# Mutating a nanobody against a ketosteroid isomerase-like protein

## The starting design

The starting design was a nanobody (VHH) of 126 residues, modelled against a ketosteroid isomerase-like protein from Actinomycetes. All structures and changes in binding described here were predicted by a computer model, not measured.

Target sequence: MSATPATSATSFTVPFDPERPDLTADTDIQNEIFIQVFNSGDGELFNRLYLDDSISNFSGEPLTGAARLAFFKEFLASKPTLEARVTHSYVAGDVALIGVEYAIDSTGPDGEPVRLEGVCTDVLRKTEDGRWLMAIDRPVAATGLVADQ

Starting nanobody: QVQLQESGGGLVQAGGSLRLSCAASGGSLSRYAMAWFRQAPGKAREFAAGINAFGSITDYEDSVKGRFTISRDNAKNTMYLQMNSLKPEDTAVYYCAAGRLKGLGVYRSEDDYDYWGKGTQVTVSS

Here is the predicted structure of the unmutated complex.
Amino acid sequence: MSATPATSATSFTVPFDPERPDLTADTDIQNEIFIQVFNSGDGELFNRLYLDDSISNFSGEPLTGAARLAFFKEFLASKPTLEARVTHSYVAGDVALIGVEYAIDSTGPDGEPVRLEGVCTDVLRKTEDGRWLMAIDRPVAATGLVADQ
Amino acid sequence: QVQLQESGGGLVQAGGSLRLSCAASGGSLSRYAMAWFRQAPGKAREFAAGINAFGSITDYEDSVKGRFTISRDNAKNTMYLQMNSLKPEDTAVYYCAAGRLKGLGVYRSEDDYDYWGKGTQVTVSS
Repeated sequence: MSATPATSATSFTVPFDPERPDLTADTDIQNEIFIQVFNSGDGELFNRLYLDDSISNFSGEPLTGAARLAFFKEFLASKPTLEARVTHSYVAGDVALIGVEYAIDSTGPDGEPVRLEGVCTDVLRKTEDGRWLMAIDRPVAATGLVADQ
Repeated sequence: QVQLQESGGGLVQAGGSLRLSCAASGGSLSRYAMAWFRQAPGKAREFAAGINAFGSITDYEDSVKGRFTISRDNAKNTMYLQMNSLKPEDTAVYYCAAGRLKGLGVYRSEDDYDYWGKGTQVTVSS
């Protein structure tokens, strides 16, 4: 048993350079990097998975720049948990379009669990130095599939 | 569908406090972003405060920041607006609203909200 790697810090299963991350064009690797960074709760690190000019619709509005970073930091500070599965992928040159089914679990302010599910369309773009980063994300909640009744 | 009913409005002196409640029936609020809008006499209805479905993110119109606090209690199927340090310019009809999820943030546009309460009057006297 290796008790040491996971006892004191977030342990990343798929290694990557946190200063210059690369999601890659391999959908298994990119999905695992995205999930593990989301689940770390580190909004600044999560923001580095995005291009500087990227548009994130994660909030429900198209956020860029400082507003995007601020949202990621605020939202992930509550330590939500992401599960995600890639449903389809298309790569054309330096652009990738990825379909994802996701679920996000968190605890509401009253201590009760909250779970939201949906699908996301992600567009990644390969940078000039060969790294793949998120260019556009657009999650859509599947409200009809998450009925309390 | 979801039906919303506000309560807690009334007359209060400047500097005072009120707590508005928005109770839901016909469905759970747990998957909805929620907001309070207000309409002052002679003005358009405007966003006052909002809260995401998780309750982890809130947003406030600039004139109420630091004085108003939005919260939700999903177990009671209720949203609240605590209004402190009230001013005469806070006089308005306050409406609660619930919206289908576009994402995980807070929404300021009336068009993002599908269900609305009937409103409750808040009057702040000087």

Residues are numbered sequentially along each chain, without an antibody numbering scheme.

In CDR2, the binder's F54 lay against target F75, I104, S106, V114 and L116, a largely hydrophobic patch between a helix and the neighbouring strands. Binder I57 rested on the helix at F71, E74 and F75. In CDR3, L104 and G105 made backbone hydrogen bonds with the target loop at F58 and S59, while L101 met target L116 and Y107 met target G60. CDR1 touched target D148 through S28, and the framework approached target P109 and D110.

## Round 1: S56->M and I57->L

Both mutations fell in CDR2, where S56 only grazed target E74, F75 and S78, and I57 lay on the helix. The variant underperformed the starting design in silico by a wide margin.

The model could not place it with confidence. Leucine branches farther from the backbone than isoleucine and may have fitted the helix poorly, or methionine may have been too bulky.

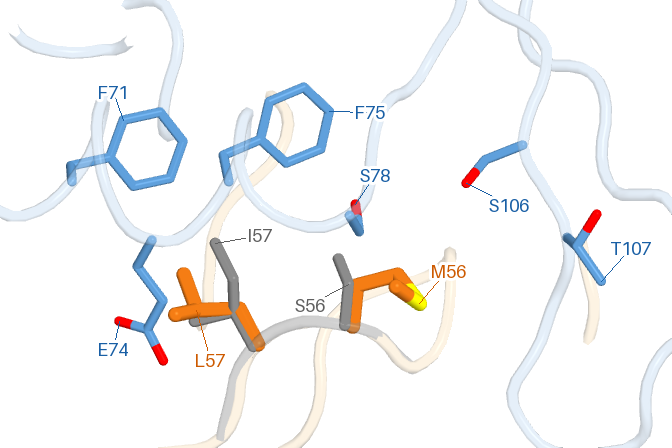
S56->M and I57->L overlaid on the earlier pose near target F71, E74, F75 and S78, with old side chains gray, new ones orange and target residues blue. Dashes in these pictures mark polar contacts in a single prediction; the description keeps to bonds found in a majority of the models.

## Round 2: K102->G and G103->R

In CDR3, K102 had lightly touched target N57, G60 and P139, and G103 had brushed target F58, S59 and G60. This pair also underperformed the starting design in silico.

No reliable pose emerged. Shifting the positive charge along by one residue may have put a long side chain where there was little room.

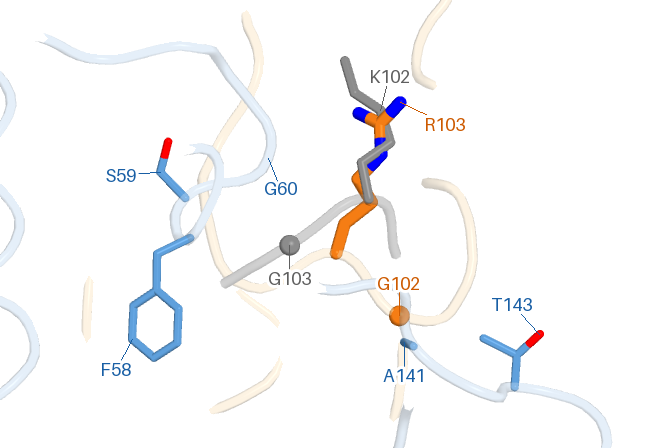
K102->G and G103->R overlaid on the earlier pose beside target F58, S59, G60 and A141.

## Round 3: A53->L and L104->V

Binder A53 hardly reached target V114 and L116. Binder L104 bonded to the F58–S59 backbone and leaned on target F75. In silico, the variant outperformed the start, and both mutations were carried forward.

L53 now packed against target L116, a contact that F54 gave up. V104 kept the backbone bonds and nestled among target F58, F71 and F75, and framework N74 gained a hydrogen bond to target E112. Both mutations plausibly improved the hydrophobic fit, though their effects could not be separated.

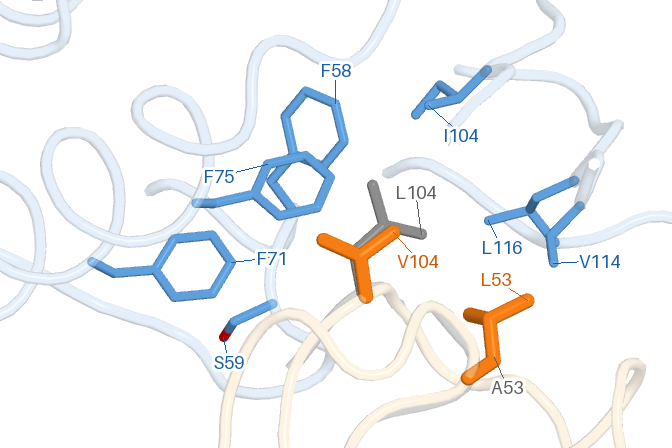
A53->L and L104->V with target F58, F71, F75, V114 and L116.

## Round 4: S56->G and G105->N

Binder S56 sat at the edge of the target helix, and G105 made a backbone hydrogen bond to target S59. The variant fell far short of the best design so far in silico.

Its position on the target was uncertain. Glycine allows close approaches and backbone angles that other residues resist, so replacing G105 may have disturbed the pairing with S59. A glycine at 56 could also have loosened CDR2.

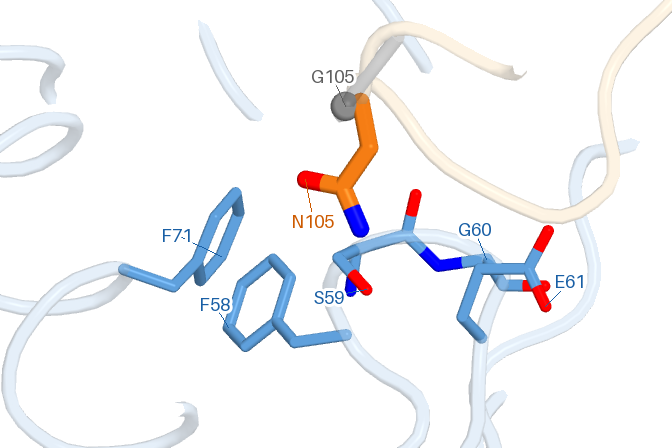
G105->N overlaid on the earlier pose beside target F58, S59, G60 and E61.

## Round 5: F54->G and G103->K

Binder F54 covered target F75, I104, S106 and V114, whereas G103 only skimmed the F58–G60 loop. The result was a large underperformance in silico.

The model found no dependable pose. Deleting the aromatic ring probably left a hydrophobic gap, and lysine at 103, like arginine earlier, may have been too long or wrongly charged.

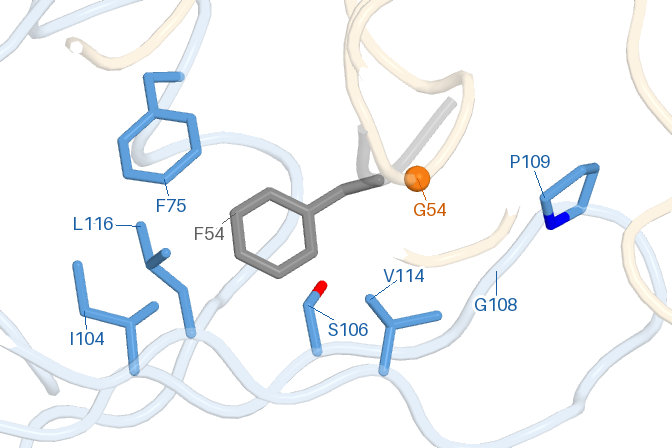
F54->G overlaid on the earlier pose among target F75, I104, S106 and V114.

## Round 6: S30->R and L101->P

In CDR1, S30 made only glancing contact with target V114. In CDR3, L101 packed against target L116. The pair outperformed the best design so far in silico and was kept.

R30 lay against V114, while P101 only brushed target L116 and A141. Binder Y107 gained a hydrogen bond to the backbone of target S59, and the N74 bond to target E112 disappeared. Arginine's long aliphatic stem suits a valine surface, and proline may have steadied CDR3 enough to repay the lost packing.

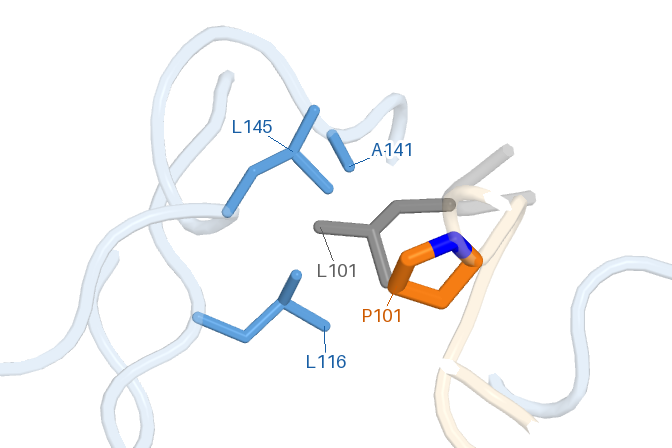
L101->P beside target L116, A141 and L145.

## Round 7: R30->N and F54->Q

Binder R30 rested on target V114, and F54 filled the patch from target F75 to V114. With both replaced, the design underperformed heavily in silico.

N30 scarcely reached target P113 and V114, and Q54 packed only on target S106. Binder Y107 also lost its bond to S59. Polar amides were probably poor substitutes on such a nonpolar surface.

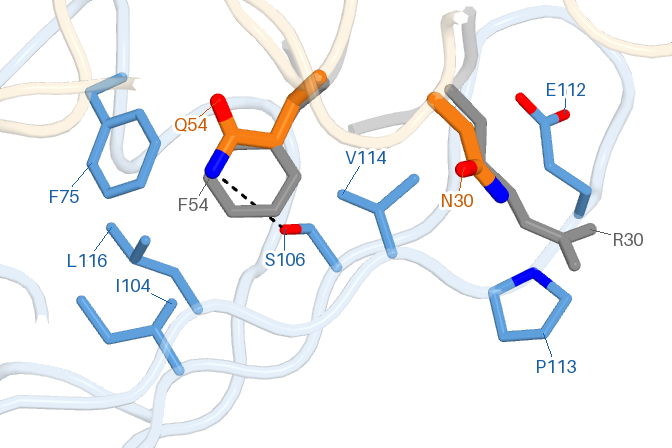
R30->N and F54->Q near target F75, I104, S106 and V114.

## Round 8: S56->D and R100->S

Binder S56 was in slight contact with the helix, and R100 in CDR3 had no persistent contact with the target. In silico, the variant badly underperformed the best design so far.

No convincing pose was found. Aspartate near target E74 could have caused repulsion, or R100 may have supported the shape of CDR3, but the contacts did not settle this.

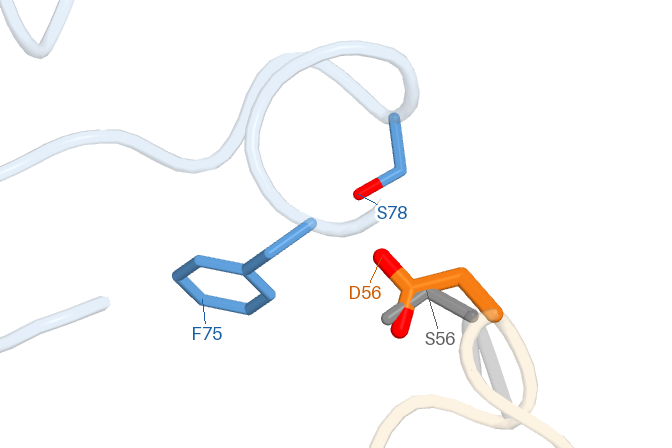
S56->D overlaid on the earlier pose near target F75 and S78.

## Round 9: V104->I and G105->V

Binder V104 sat among target F58, F71 and F75, and both it and G105 bonded to the target loop's backbone. This variant underperformed in silico, and by a great deal.

It could not be placed reliably. Extra bulk at two adjacent positions may have kept the backbones too far apart to pair.

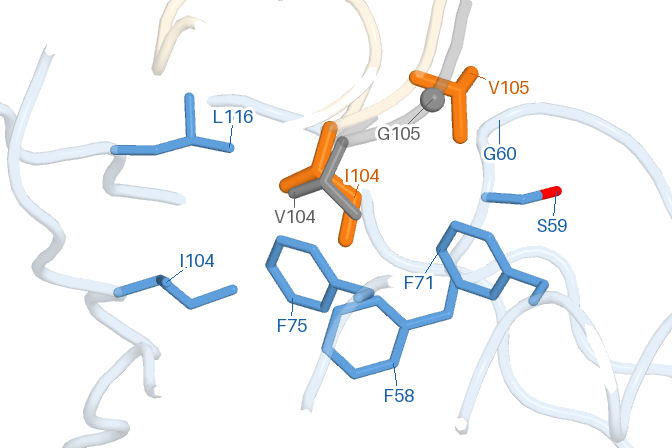
V104->I and G105->V with target F58, S59, F71 and F75.

## Round 10: S56->R and Y107->R

Binder S56 grazed the helix, while Y107 hydrogen-bonded to the backbone of target S59. The two arginines underperformed the best design so far in silico.

They nevertheless made many contacts. R56 packed on target S78 and hydrogen-bonded to target T107. R107 bonded to the G60 backbone and formed a salt bridge with target E61, and binder N74 regained its bond to target E112. However, binder K102 lost the salt bridge it had by then formed with E61, and V104 lost its backbone bond to S59. The new contacts apparently displaced more valuable ones.

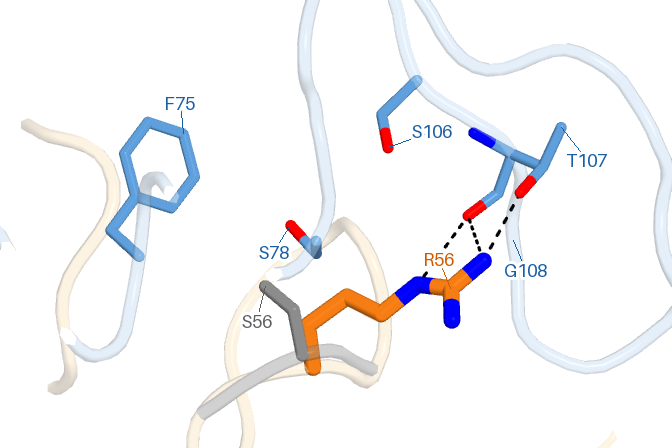
S56->R near target F75, S78 and T107.

## Round 11: R30->N and R31->P

In CDR1, R30 packed on target V114, and R31 had no lasting contact. The variant trailed far behind the best design so far in silico.

Neither new residue held a contact with the target. Losing the V114 packing may have contributed, and proline may have distorted CDR1.

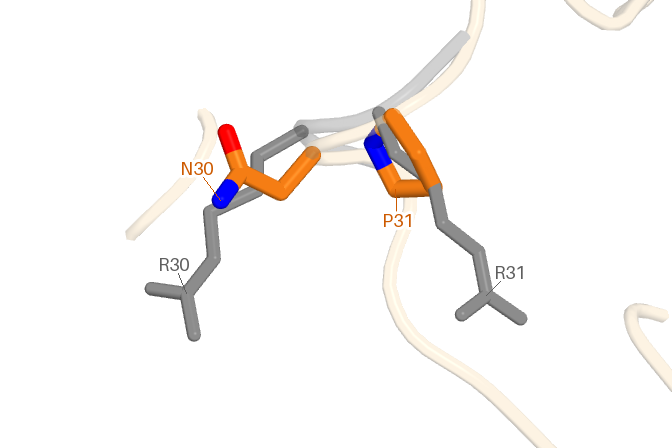
R30->N and R31->P, with the old binder overlaid on the new pose and no target residue close enough to draw.

## Round 12: S56->N and G105->D

Binder S56 bordered the helix, and G105 paired with the backbone of target S59. Once again the design underperformed severely in silico.

The pose was unresolved. All three replacements of G105 had now accompanied large losses, consistent with a need for glycine, although none was tested alone.

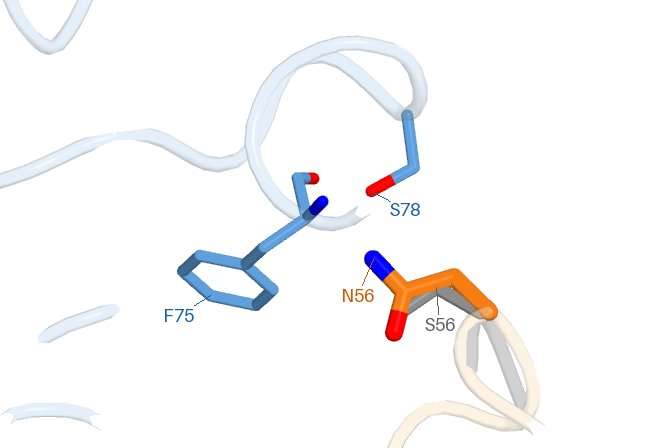
S56->N overlaid on the earlier pose near target F75 and S78.

## Round 13: R30->S and I57->S

Binder R30 lay on target V114, and I57 on target F71, E74 and F75. The double serine variant greatly underperformed in silico.

The model gave no trustworthy placement. Serine is small and polar, so it probably could not cover either hydrophobic surface.

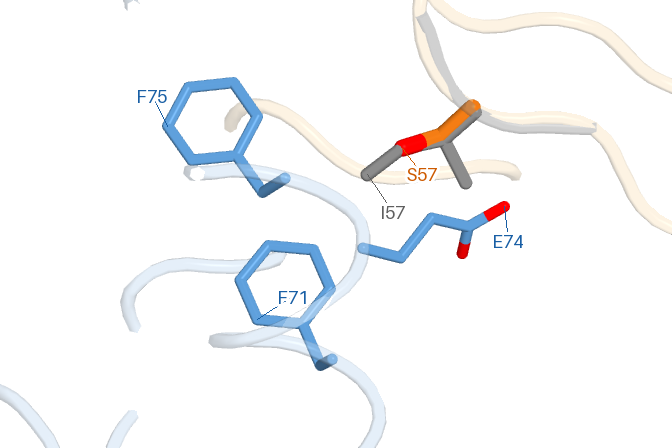
I57->S beside target F71, E74 and F75.

## Round 14: I57->V and K102->R

Binder I57 packed against the helix, and K102 lay on target G60 while forming a salt bridge with E61. These conservative mutations outperformed the best design so far in silico, and both were retained.

V57 kept the same helix contacts, and binder T58 gained a backbone hydrogen bond to target E74. R102 kept the salt bridge and added a hydrogen bond to the G60 backbone. Valine preserves isoleucine's β-branching with less bulk, perhaps letting CDR2 settle closer, while arginine offers more hydrogen-bond donors than lysine. Either could have produced the gain.

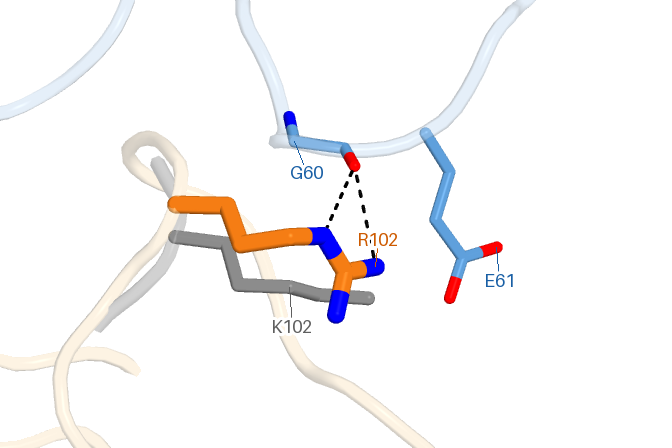
K102->R beside target G60 and E61.

## Round 15: G103->N

Binder G103 made only faint contact with target F58, S59, G60 and L116. This single mutation outperformed the best design so far in silico and was kept.

N103 hydrogen-bonded to the backbone of target F58 and to target Y102, and packed on target P139. Binder R102 gained a backbone bond with target A141, while V104 lost its own with F58. Here the gain could be assigned to one mutation. A short, neutral amide seemed to suit polar partners that arginine and lysine may have overshot.

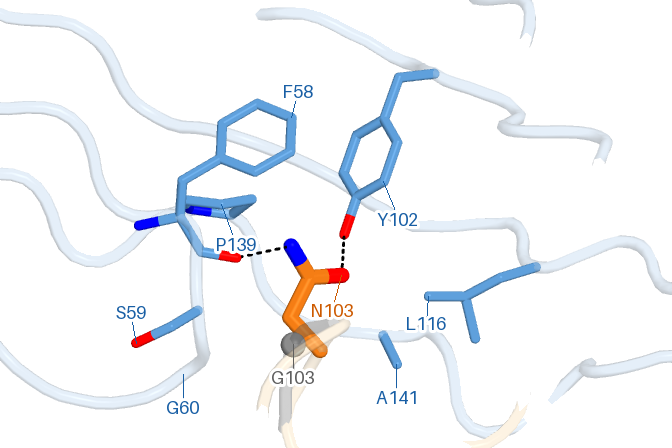
G103->N among target F58, S59, Y102, P139 and A141.

## The final design

The best design overall came from round 15 and carried S30->R, A53->L, I57->V, L101->P, K102->R, G103->N and L104->V. It far outperformed the start in silico, with a confidently predicted interface.

Final nanobody: QVQLQESGGGLVQAGGSLRLSCAASGGSLRRYAMAWFRQAPGKAREFAAGINLFGSVTDYEDSVKGRFTISRDNAKNTMYLQMNSLKPEDTAVYYCAAGRPRNVGVYRSEDDYDYWGKGTQVTVSS

In this model, binder R31 packed on target A147 and formed a salt bridge with D148, while R30 was no longer among the main contacts.

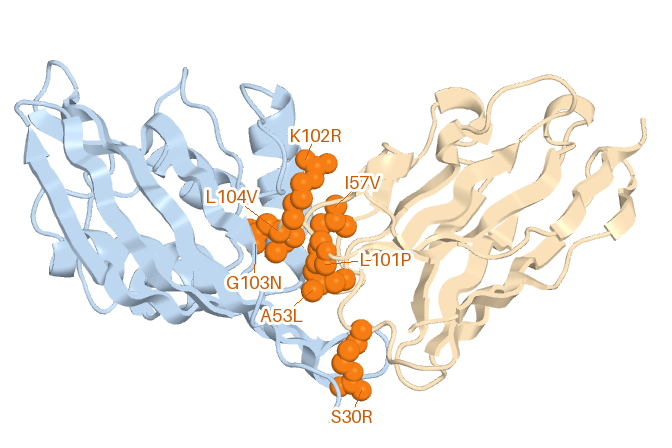
The final complex, with the target pale blue, the binder pale orange and side chains that differ from the start as orange spheres.

## What this target wants from a binder

The predictions favored hydrophobic cover of the target's helix and strands: leucine at binder position 53 for V114 and L116, an aromatic ring at 54 for F75 and I104, and compact valines at 57 and 104 for F71 and F75.

Along the target's F58–E61 loop, they favored close backbone pairing, with arginine at 102 for E61, asparagine at 103, glycine at 105 and tyrosine at 107. Proline at 101, serine at 56 and arginines at 30 and 31 also belonged to the preferred design. Only asparagine at 103 was tested alone, so the other preferences are less certain.

The predictions argued against small or polar residues at 54, serine or leucine at 57, long cationic side chains at 103, any side chain at 105, and new contacts that come at the cost of the backbone pairing with target S59.